# Substitutions in an antibody Fv against a Burkholderiales DUF5659 domain-containing protein

Target, the DUF5659 domain-containing protein: MSDDAWDIALPPFDADNALLALKRFARDQGLAERSEDWLLAGQAVLTLALDGATIQARLAKRPARSPEWEAFTLQSAPDARRLQDELRRRLLRWKDDR

Starting Fv: VH: QVQLQESGPGLVKPSETLSLTCTVSGFFDVWSLVHWVRQAPGKGLEWLGVINGVGRTVYNTPFTSRLTISVDTSKNQFSLKLSSVTAADTAVYYCARSYGETIEHWGQGTLVTVSS VL: EIVLTQSPDFQSVTPKEKVTITCRASQSVSDYLHWYQQKPDQSPKLLIKHVVELQSGIPSRFSGSGSGTDFTLTINSLEAEDAATYYCQQGESLPVTFGQGTKLEIK

The starting Fv lay across the target's N-terminal stretch and two further helices. Heavy-chain loops covered the largely nonpolar run from target Ala5 to Pro12 and a patch formed by target Ala18, Ala21, Ala77 and Ala80. Light-chain loops met target Trp6 and a charged face bearing target Arg81, Asp85, Arg88 and Arg89.

All structures and binding outcomes were computed, and none was measured. Numbering is sequential along each chain. The starting Fv served as the first lead.

## Heavy-chain Tyr99 to Phe, light-chain Ser30 to Phe

Heavy-chain Tyr99 grazed target Ala21 and Gln84, and light-chain Ser30 grazed target Arg89. Per the model, Phe at both positions probably lowered affinity sharply. The variant could not be placed reliably on the target, so no new contacts were available to explain the drop.

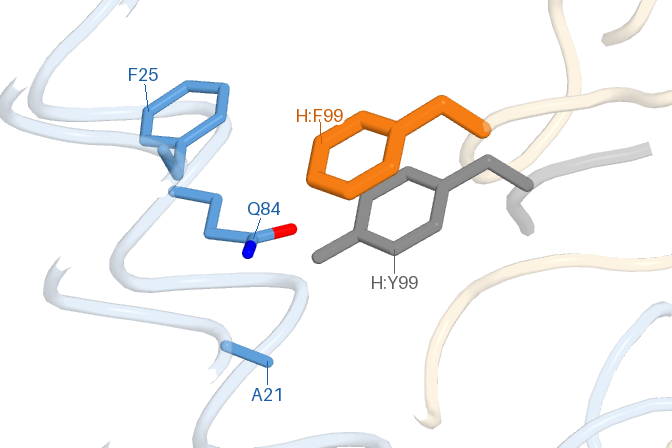
Heavy-chain Tyr99 to Phe, with the old side chain gray, the new one orange, and target Ala21, Phe25 and Gln84 blue. The close-ups each come from a single predicted structure, whose polar contacts are dashed; the discussion ignores those that don't recur across predictions.

## Heavy-chain Trp31 to Phe and Glu101 to Thr

Heavy-chain Trp31 covered the alanine patch, while heavy-chain Glu101 lay against target Trp6 and formed a salt bridge with target Arg81. The substitutions were predicted to be highly detrimental to binding. No dependable complex emerged. Losing the carboxylate may have mattered, although the two effects could not be separated.

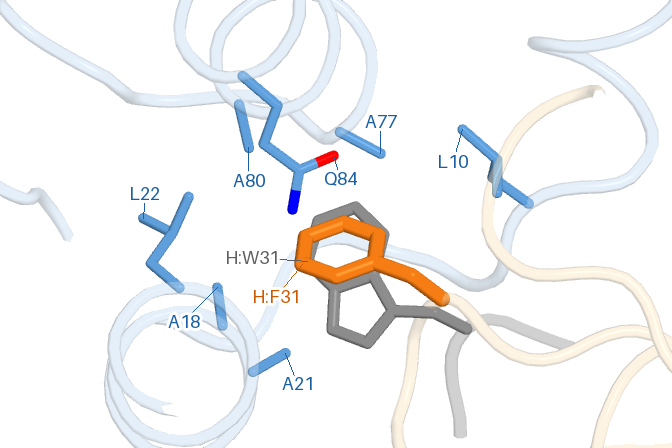
Heavy-chain Trp31 to Phe among target Ala18, Ala21, Ala77 and Ala80.

## Heavy-chain Asn52 to Ser and Glu101 to Asp

Heavy-chain Asn52 hydrogen-bonded to the backbone of target Ala9 and Leu10, and heavy-chain Glu101 met target Trp6 and Arg81. This variant fell far behind the current lead in predicted binding. Its placement was uncertain, but both replacements were shorter and may have been unable to reach their partners.

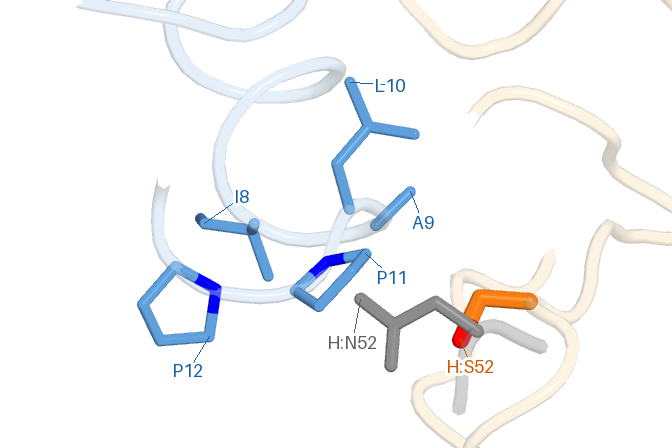
Heavy-chain Asn52 to Ser beside target Ile8 through Pro12.

## Heavy-chain Val30 to Leu, light-chain Glu92 to Tyr

Heavy-chain Val30 rested on target Asn17, and light-chain Glu92 brushed the target's first three residues and Trp6. In silico, the substitutions greatly reduced expected affinity. The binding geometry was unresolved, and the modest original contacts offered no clear explanation.

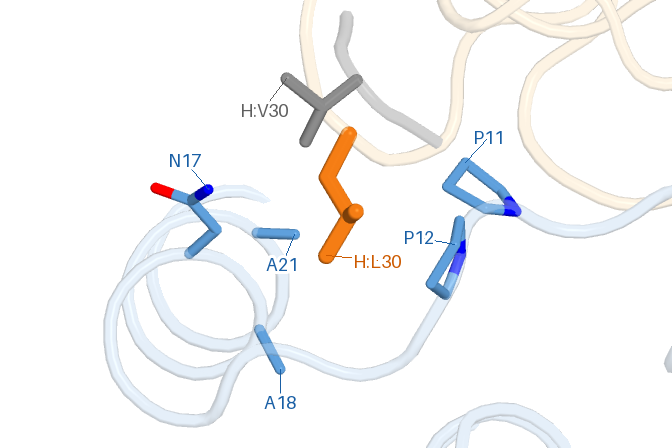
Heavy-chain Val30 to Leu near target Pro11, Pro12 and Asn17.

## Heavy-chain Asp29 to Ile and Leu33 to Val

Heavy-chain Asp29 just reached target Arg24, while heavy-chain Leu33 sat against target Leu10 and Pro11. The model indicated much weaker binding for the pair and gave no trustworthy arrangement. Removing an acid near arginine or shortening a hydrophobic contact could each have contributed.

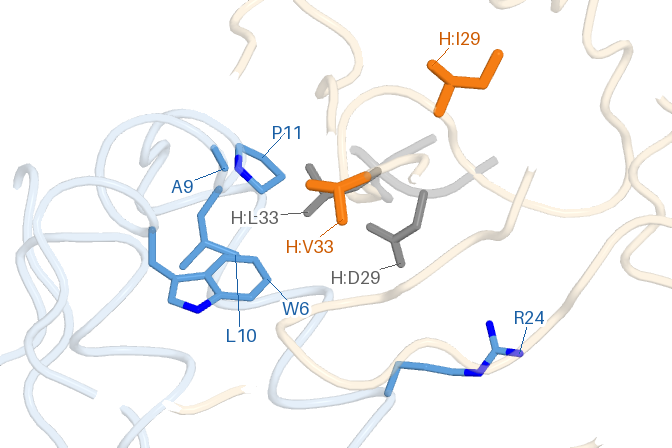
Heavy-chain Leu33 to Val and Asp29 to Ile with target Trp6, Leu10, Pro11 and Arg24.

## Light-chain His50 to Asp and Ser93 to Arg

Light-chain His50 leaned on target Arg88 and hydrogen-bonded to it, and light-chain Ser93 contacted target Asp3. The substitutions were predicted to harm binding severely. No contacts could be assigned with confidence. Both new charges looked complementary, suggesting that charge pairing alone was insufficient here.

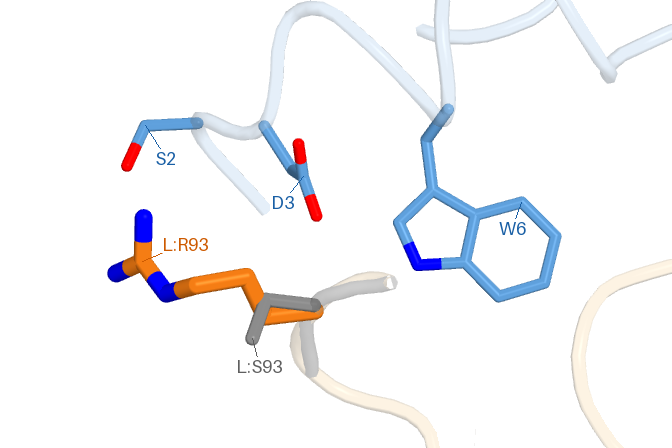
Light-chain Ser93 to Arg, laid onto the earlier pose, near target Ser2, Asp3 and Trp6.

## Heavy-chain Trp31 to Ile and Asn52 to Tyr

Heavy-chain Trp31 occupied the alanine patch, and heavy-chain Asn52 held the target backbone at Ala9 and Leu10. In modelled binding, the variant badly underperformed the current lead. Its orientation was unsettled. Plausible causes were the loss of a flat ring over the alanines and crowding beside the target backbone.

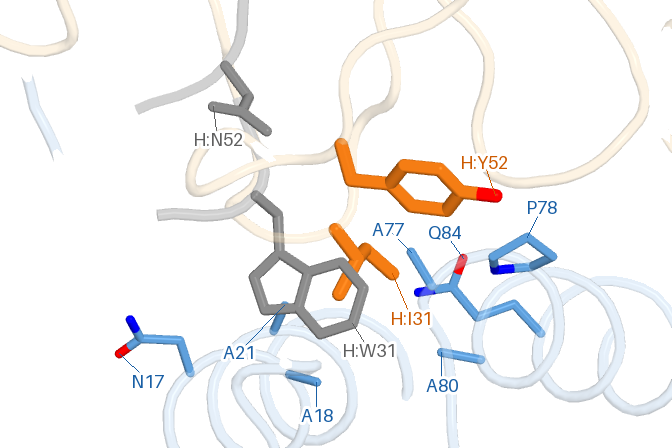
Heavy-chain Trp31 to Ile and Asn52 to Tyr with target Ala18, Ala21, Ala77 and Ala80.

## Light-chain Ser93 to Arg and Leu94 to Ile

Light-chain Ser93 touched target Asp3. Light-chain Leu94 hydrogen-bonded to that residue through its backbone and nestled against target Ala5 and Trp6. Computed affinity fell steeply, with no reliable complex. A long arginine or a beta-branched isoleucine may have fitted this loop poorly.

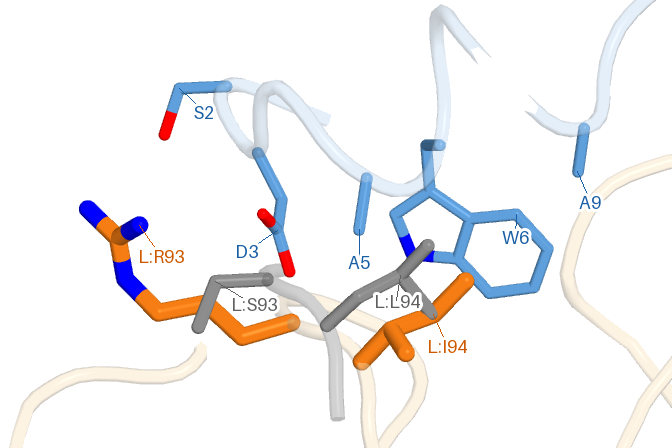
Light-chain Leu94 to Ile and Ser93 to Arg beside target Asp3, Ala5 and Trp6.

## Light-chain His50 to Trp and Leu94 to Ile

Light-chain His50 engaged target Arg88, and light-chain Leu94 engaged target Asp3, Ala5 and Trp6. According to the model, these substitutions probably cost a great deal of affinity. The interface was undefined. Isoleucine had now featured in two losses, though the bulky tryptophan was also a candidate cause.

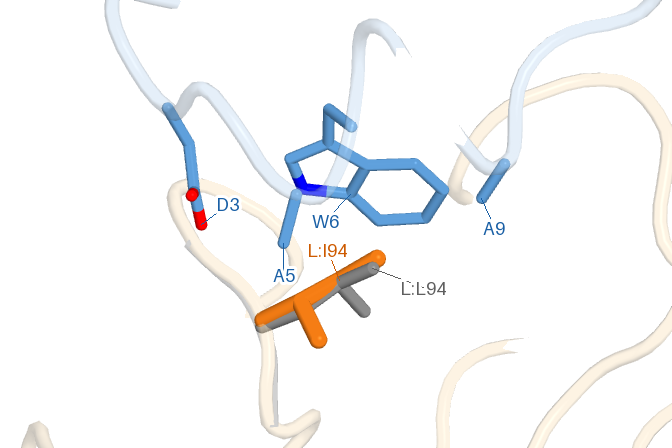
Light-chain Leu94 to Ile, overlaid on the earlier pose, with target Asp3, Ala5, Trp6 and Ala9.

## Heavy-chain Tyr99 to Trp, light-chain Tyr32 to Val

Heavy-chain Tyr99 skimmed target Ala21 and Gln84. Light-chain Tyr32 lay against target Arg81 and Asp85, hydrogen-bonding to the latter. The pair was predicted to be very unfavorable for binding and yielded no credible placement. Valine could supply neither the ring nor the hydroxyl, which may have accounted for part of the loss.

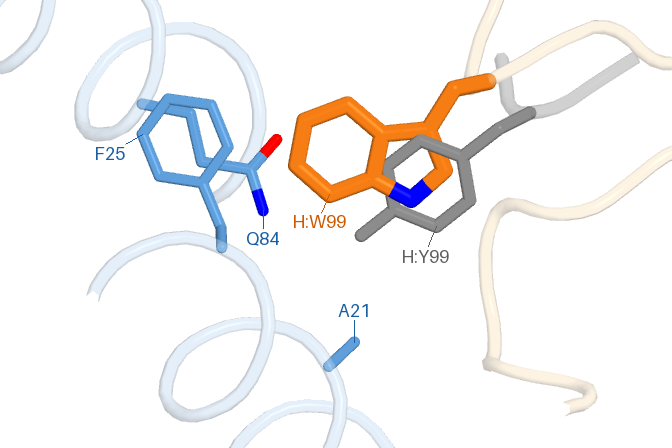
Heavy-chain Tyr99 to Trp near target Ala21, Phe25 and Gln84.

## Heavy-chain Ser32 to Ile, light-chain Val52 to Phe

Heavy-chain Ser32 made marginal contact with target Pro11, as light-chain Val52 did with target Leu92. The variant trailed the current lead by a wide margin in predicted binding. Its contacts could not be established, though one or both sites may have lacked room for a larger group.

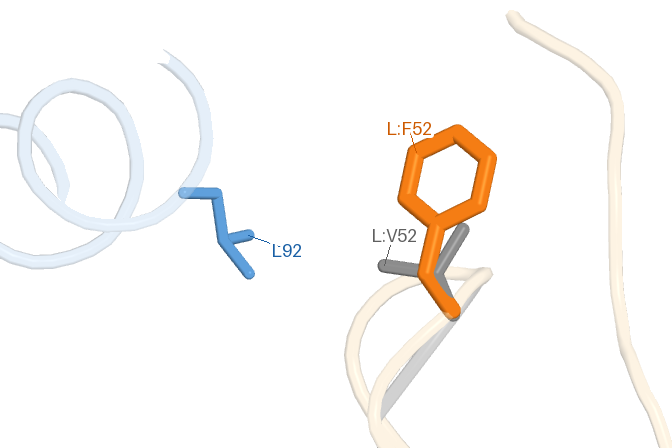
Light-chain Val52 to Phe, laid onto the earlier pose, beside target Leu92.

## Light-chain His50 to Glu and Leu94 to Phe

Light-chain His50 hydrogen-bonded to target Arg88, and light-chain Leu94 sat on target Ala5 and Trp6. In silico, the substitutions were expected to weaken binding greatly. No firm binding mode appeared. Either original side chain may have offered a fit that extra charge or bulk could not replace.

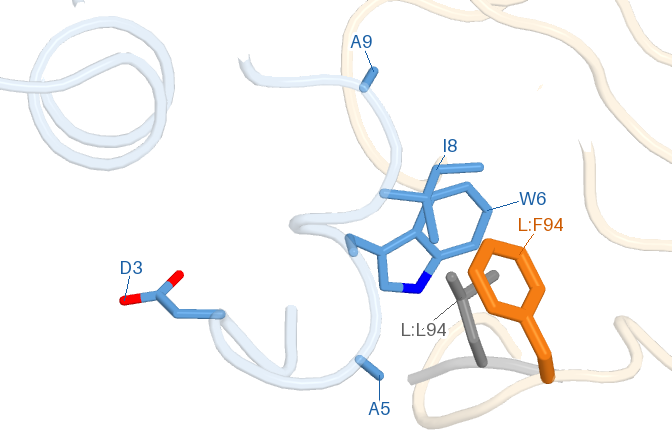
Light-chain Leu94 to Phe with target Ala5, Trp6, Ile8 and Ala9.

## Light-chain Gly91 to Val and Leu94 to Ile

Light-chain Gly91 made a backbone hydrogen bond to target Trp6, which light-chain Leu94 also contacted. The model pointed to a large fall in affinity and could not settle on a complex. Valine may have distorted the backbone, but the recurring isoleucine prevented a clean attribution.

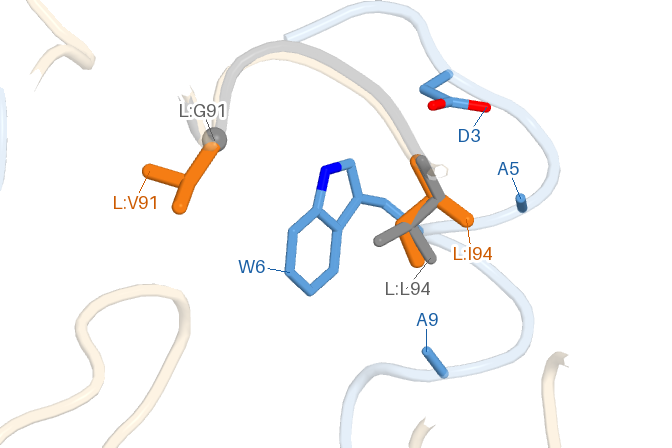
Light-chain Leu94 to Ile and Gly91 to Val, overlaid on the earlier pose, with target Asp3, Ala5 and Trp6.

## Light-chain Tyr32 to His and Val52 to Lys

Light-chain Tyr32 contacted target Arg81 and Asp85, and light-chain Val52 grazed target Leu92. These substitutions were predicted to be detrimental to binding, and the starting Fv remained the current lead. The variant's geometry was uncertain. Histidine may have fallen short of target Asp85, or lysine may have been repelled by the nearby target arginines.

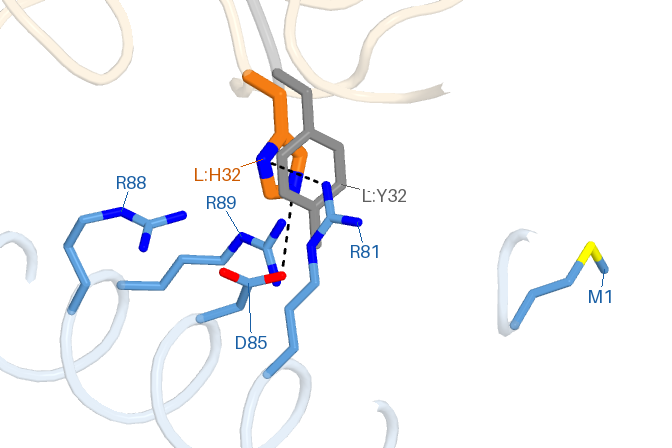
Light-chain Tyr32 to His among target Arg81, Asp85, Arg88 and Arg89.

## Heavy-chain Trp31 to Phe and Arg56 to Ile

Heavy-chain Trp31 covered the four target alanines, while heavy-chain Arg56 only brushed target Ile8. This variant outperformed the current lead in predicted binding, and both substitutions were carried forward.

Heavy-chain Phe31 retained target Ala21, Ala77 and Ala80, left Ala18, and reached Arg81 and Gln84. Heavy-chain Ile56 settled against target Ile8. Elsewhere, heavy-chain Asp29 gained packing with target Ala21, and heavy-chain Asn52 with target Ala9. Heavy-chain Leu33, Val54 and Val58 lost their respective contacts with target Pro11, Pro12 and Ile8.

Isoleucine probably suited the nonpolar stretch better than arginine, and the smaller ring may have seated more easily between the helices. Neither could take sole credit. The result did suggest that the earlier loss with heavy-chain Phe31 depended on its partner substitution, heavy-chain Glu101 to Thr.

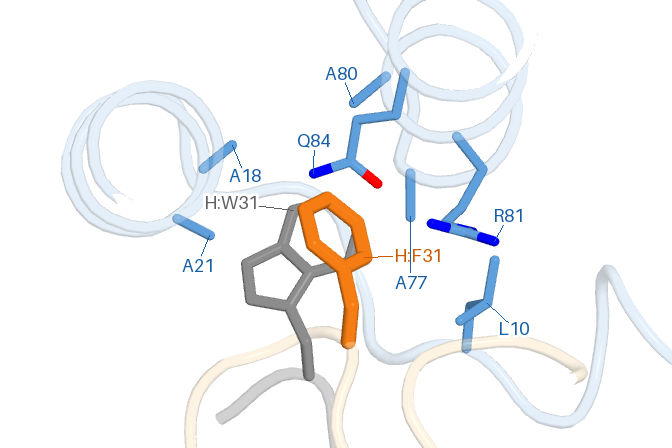
Heavy-chain Trp31 to Phe with target Ala21, Ala77, Ala80, Arg81 and Gln84.

## Heavy-chain Asp29 to Asn, light-chain Glu53 to Asp

In the current lead, heavy-chain Asp29 touched target Ala21 and formed a salt bridge with target Arg24. Light-chain Glu53 lay against target Arg88 in another salt bridge. Computed affinity dropped sharply after substitution, and no reliable placement remained. Neutralizing one acid and shortening the other may have weakened both ion pairs.

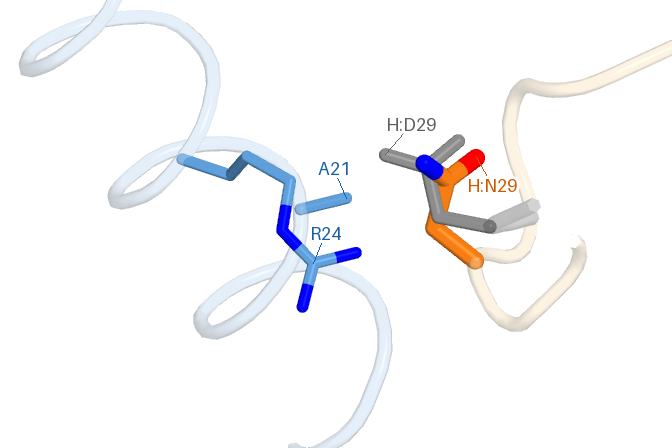
Heavy-chain Asp29 to Asn beside target Ala21 and Arg24.

## Light-chain Ser30 to Tyr and Ser93 to Thr

Light-chain Ser30 skimmed target Arg89, and light-chain Ser93 rested on target Asp3. Per the model, the pair probably left affinity far below that of the current lead. Light-chain Tyr30 found no lasting partner, light-chain Thr93 only grazed target Trp6, and heavy-chain Glu101 picked up target Met1. The variant apparently gave up a contact with target Asp3 for little in return.

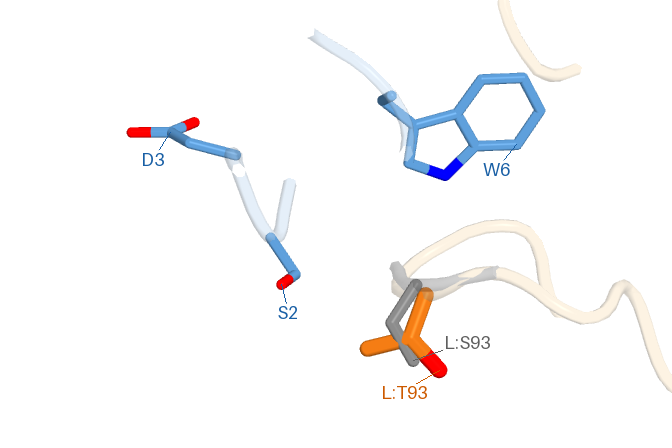
Light-chain Ser93 to Thr near target Ser2, Asp3 and Trp6.

## Heavy-chain Val30 to Tyr and Leu33 to Phe

In the current lead, heavy-chain Val30 contacted target Asn17, and heavy-chain Leu33 contacted target Trp6. The substitutions were predicted to benefit binding, and both were kept.

Heavy-chain Tyr30 hydrogen-bonded to the backbone of target Pro11 and Pro12 and fitted among target Pro11, Phe13, Asn17, Ala18 and Ala77. Heavy-chain Phe33 spanned target Trp6, Ala9 and Leu10. Heavy-chain Phe31 exchanged target Ala77 for Leu22, heavy-chain Ile56 moved from target Ile8 to Ala9, and light-chain Glu53 gained target Leu92. Heavy-chain Asn52 lost its packing with target Ala9 but still hydrogen-bonded to its backbone.

The two rings probably filled nonpolar space more completely, although their contributions were not separated. Tyrosine also offered the target loop a hydroxyl, which the leucine tried earlier at that position lacked.

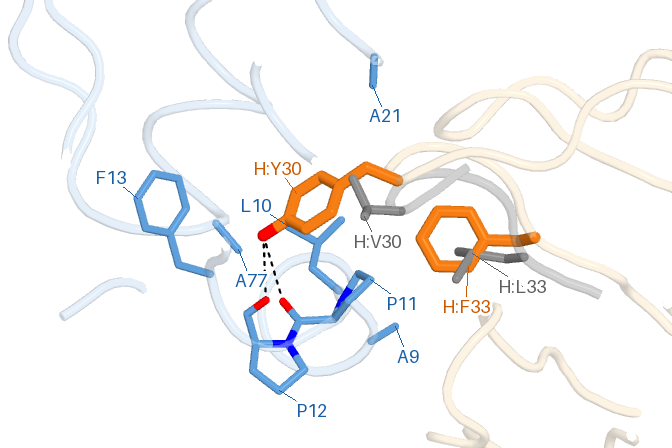
Heavy-chain Val30 to Tyr and Leu33 to Phe with target Ala9 through Phe13, Ala21 and Ala77.

## The resulting Fv and the target's preferences

The best design overall carried heavy-chain Val30 to Tyr, Trp31 to Phe, Leu33 to Phe and Arg56 to Ile, with the light chain unchanged. It was predicted to bind far better than the starting Fv, and its interface was modelled with confidence.

Final Fv: VH: QVQLQESGPGLVKPSETLSLTCTVSGFFDYFSFVHWVRQAPGKGLEWLGVINGVGITVYNTPFTSRLTISVDTSKNQFSLKLSSVTAADTAVYYCARSYGETIEHWGQGTLVTVSS VL: EIVLTQSPDFQSVTPKEKVTITCRASQSVSDYLHWYQQKPDQSPKLLIKHVVELQSGIPSRFSGSGSGTDFTLTINSLEAEDAATYYCQQGESLPVTFGQGTKLEIK

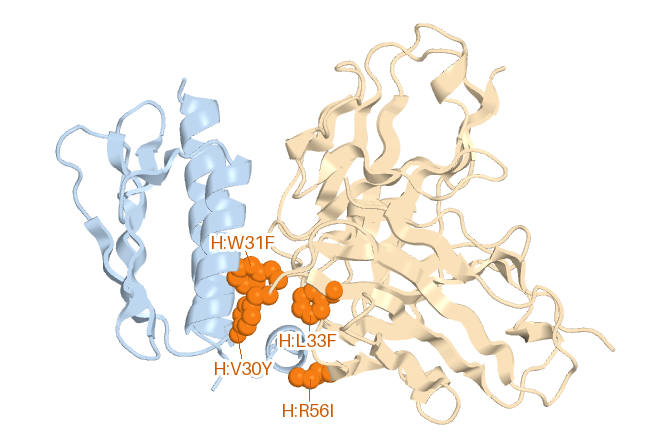
The whole final complex, with the target pale blue, the Fv pale orange and the side chains that differ from the start as orange spheres.

On the target's nonpolar surface, the predictions favored an aromatic heavy-chain CDR1: Tyr30 to combine packing with hydrogen bonds to the loop backbone, Phe31 over the alanine-rich helices, and Phe33 against target Trp6, Ala9 and Leu10. Alongside these, they favored aliphatic heavy-chain Val54, Ile56 and Val58, with heavy-chain Asn52 supplying a hydrogen bond to the target backbone.

Around that core, the favored design met target arginines with acids: heavy-chain Asp29 for Arg24, light-chain Asp31 for Arg88 and Arg89, and light-chain Glu53 for Arg88. Light-chain Tyr32 and His50 added polar rings on the charged face. Target Trp6 was also held by light-chain Gly91 and Leu94 and heavy-chain His35 and Glu101. That glutamate ended near the like-charged target Asp85, yet both variants replacing it fared poorly.

The predictions disfavored variants that shortened polar contacts, removed aromatic rings, added bulk at glancing light-chain positions, or altered light-chain His50 and residues 91 to 94. Because every substitution was tested in a pair, these cautions applied to the combinations tried and were less certain for any single residue.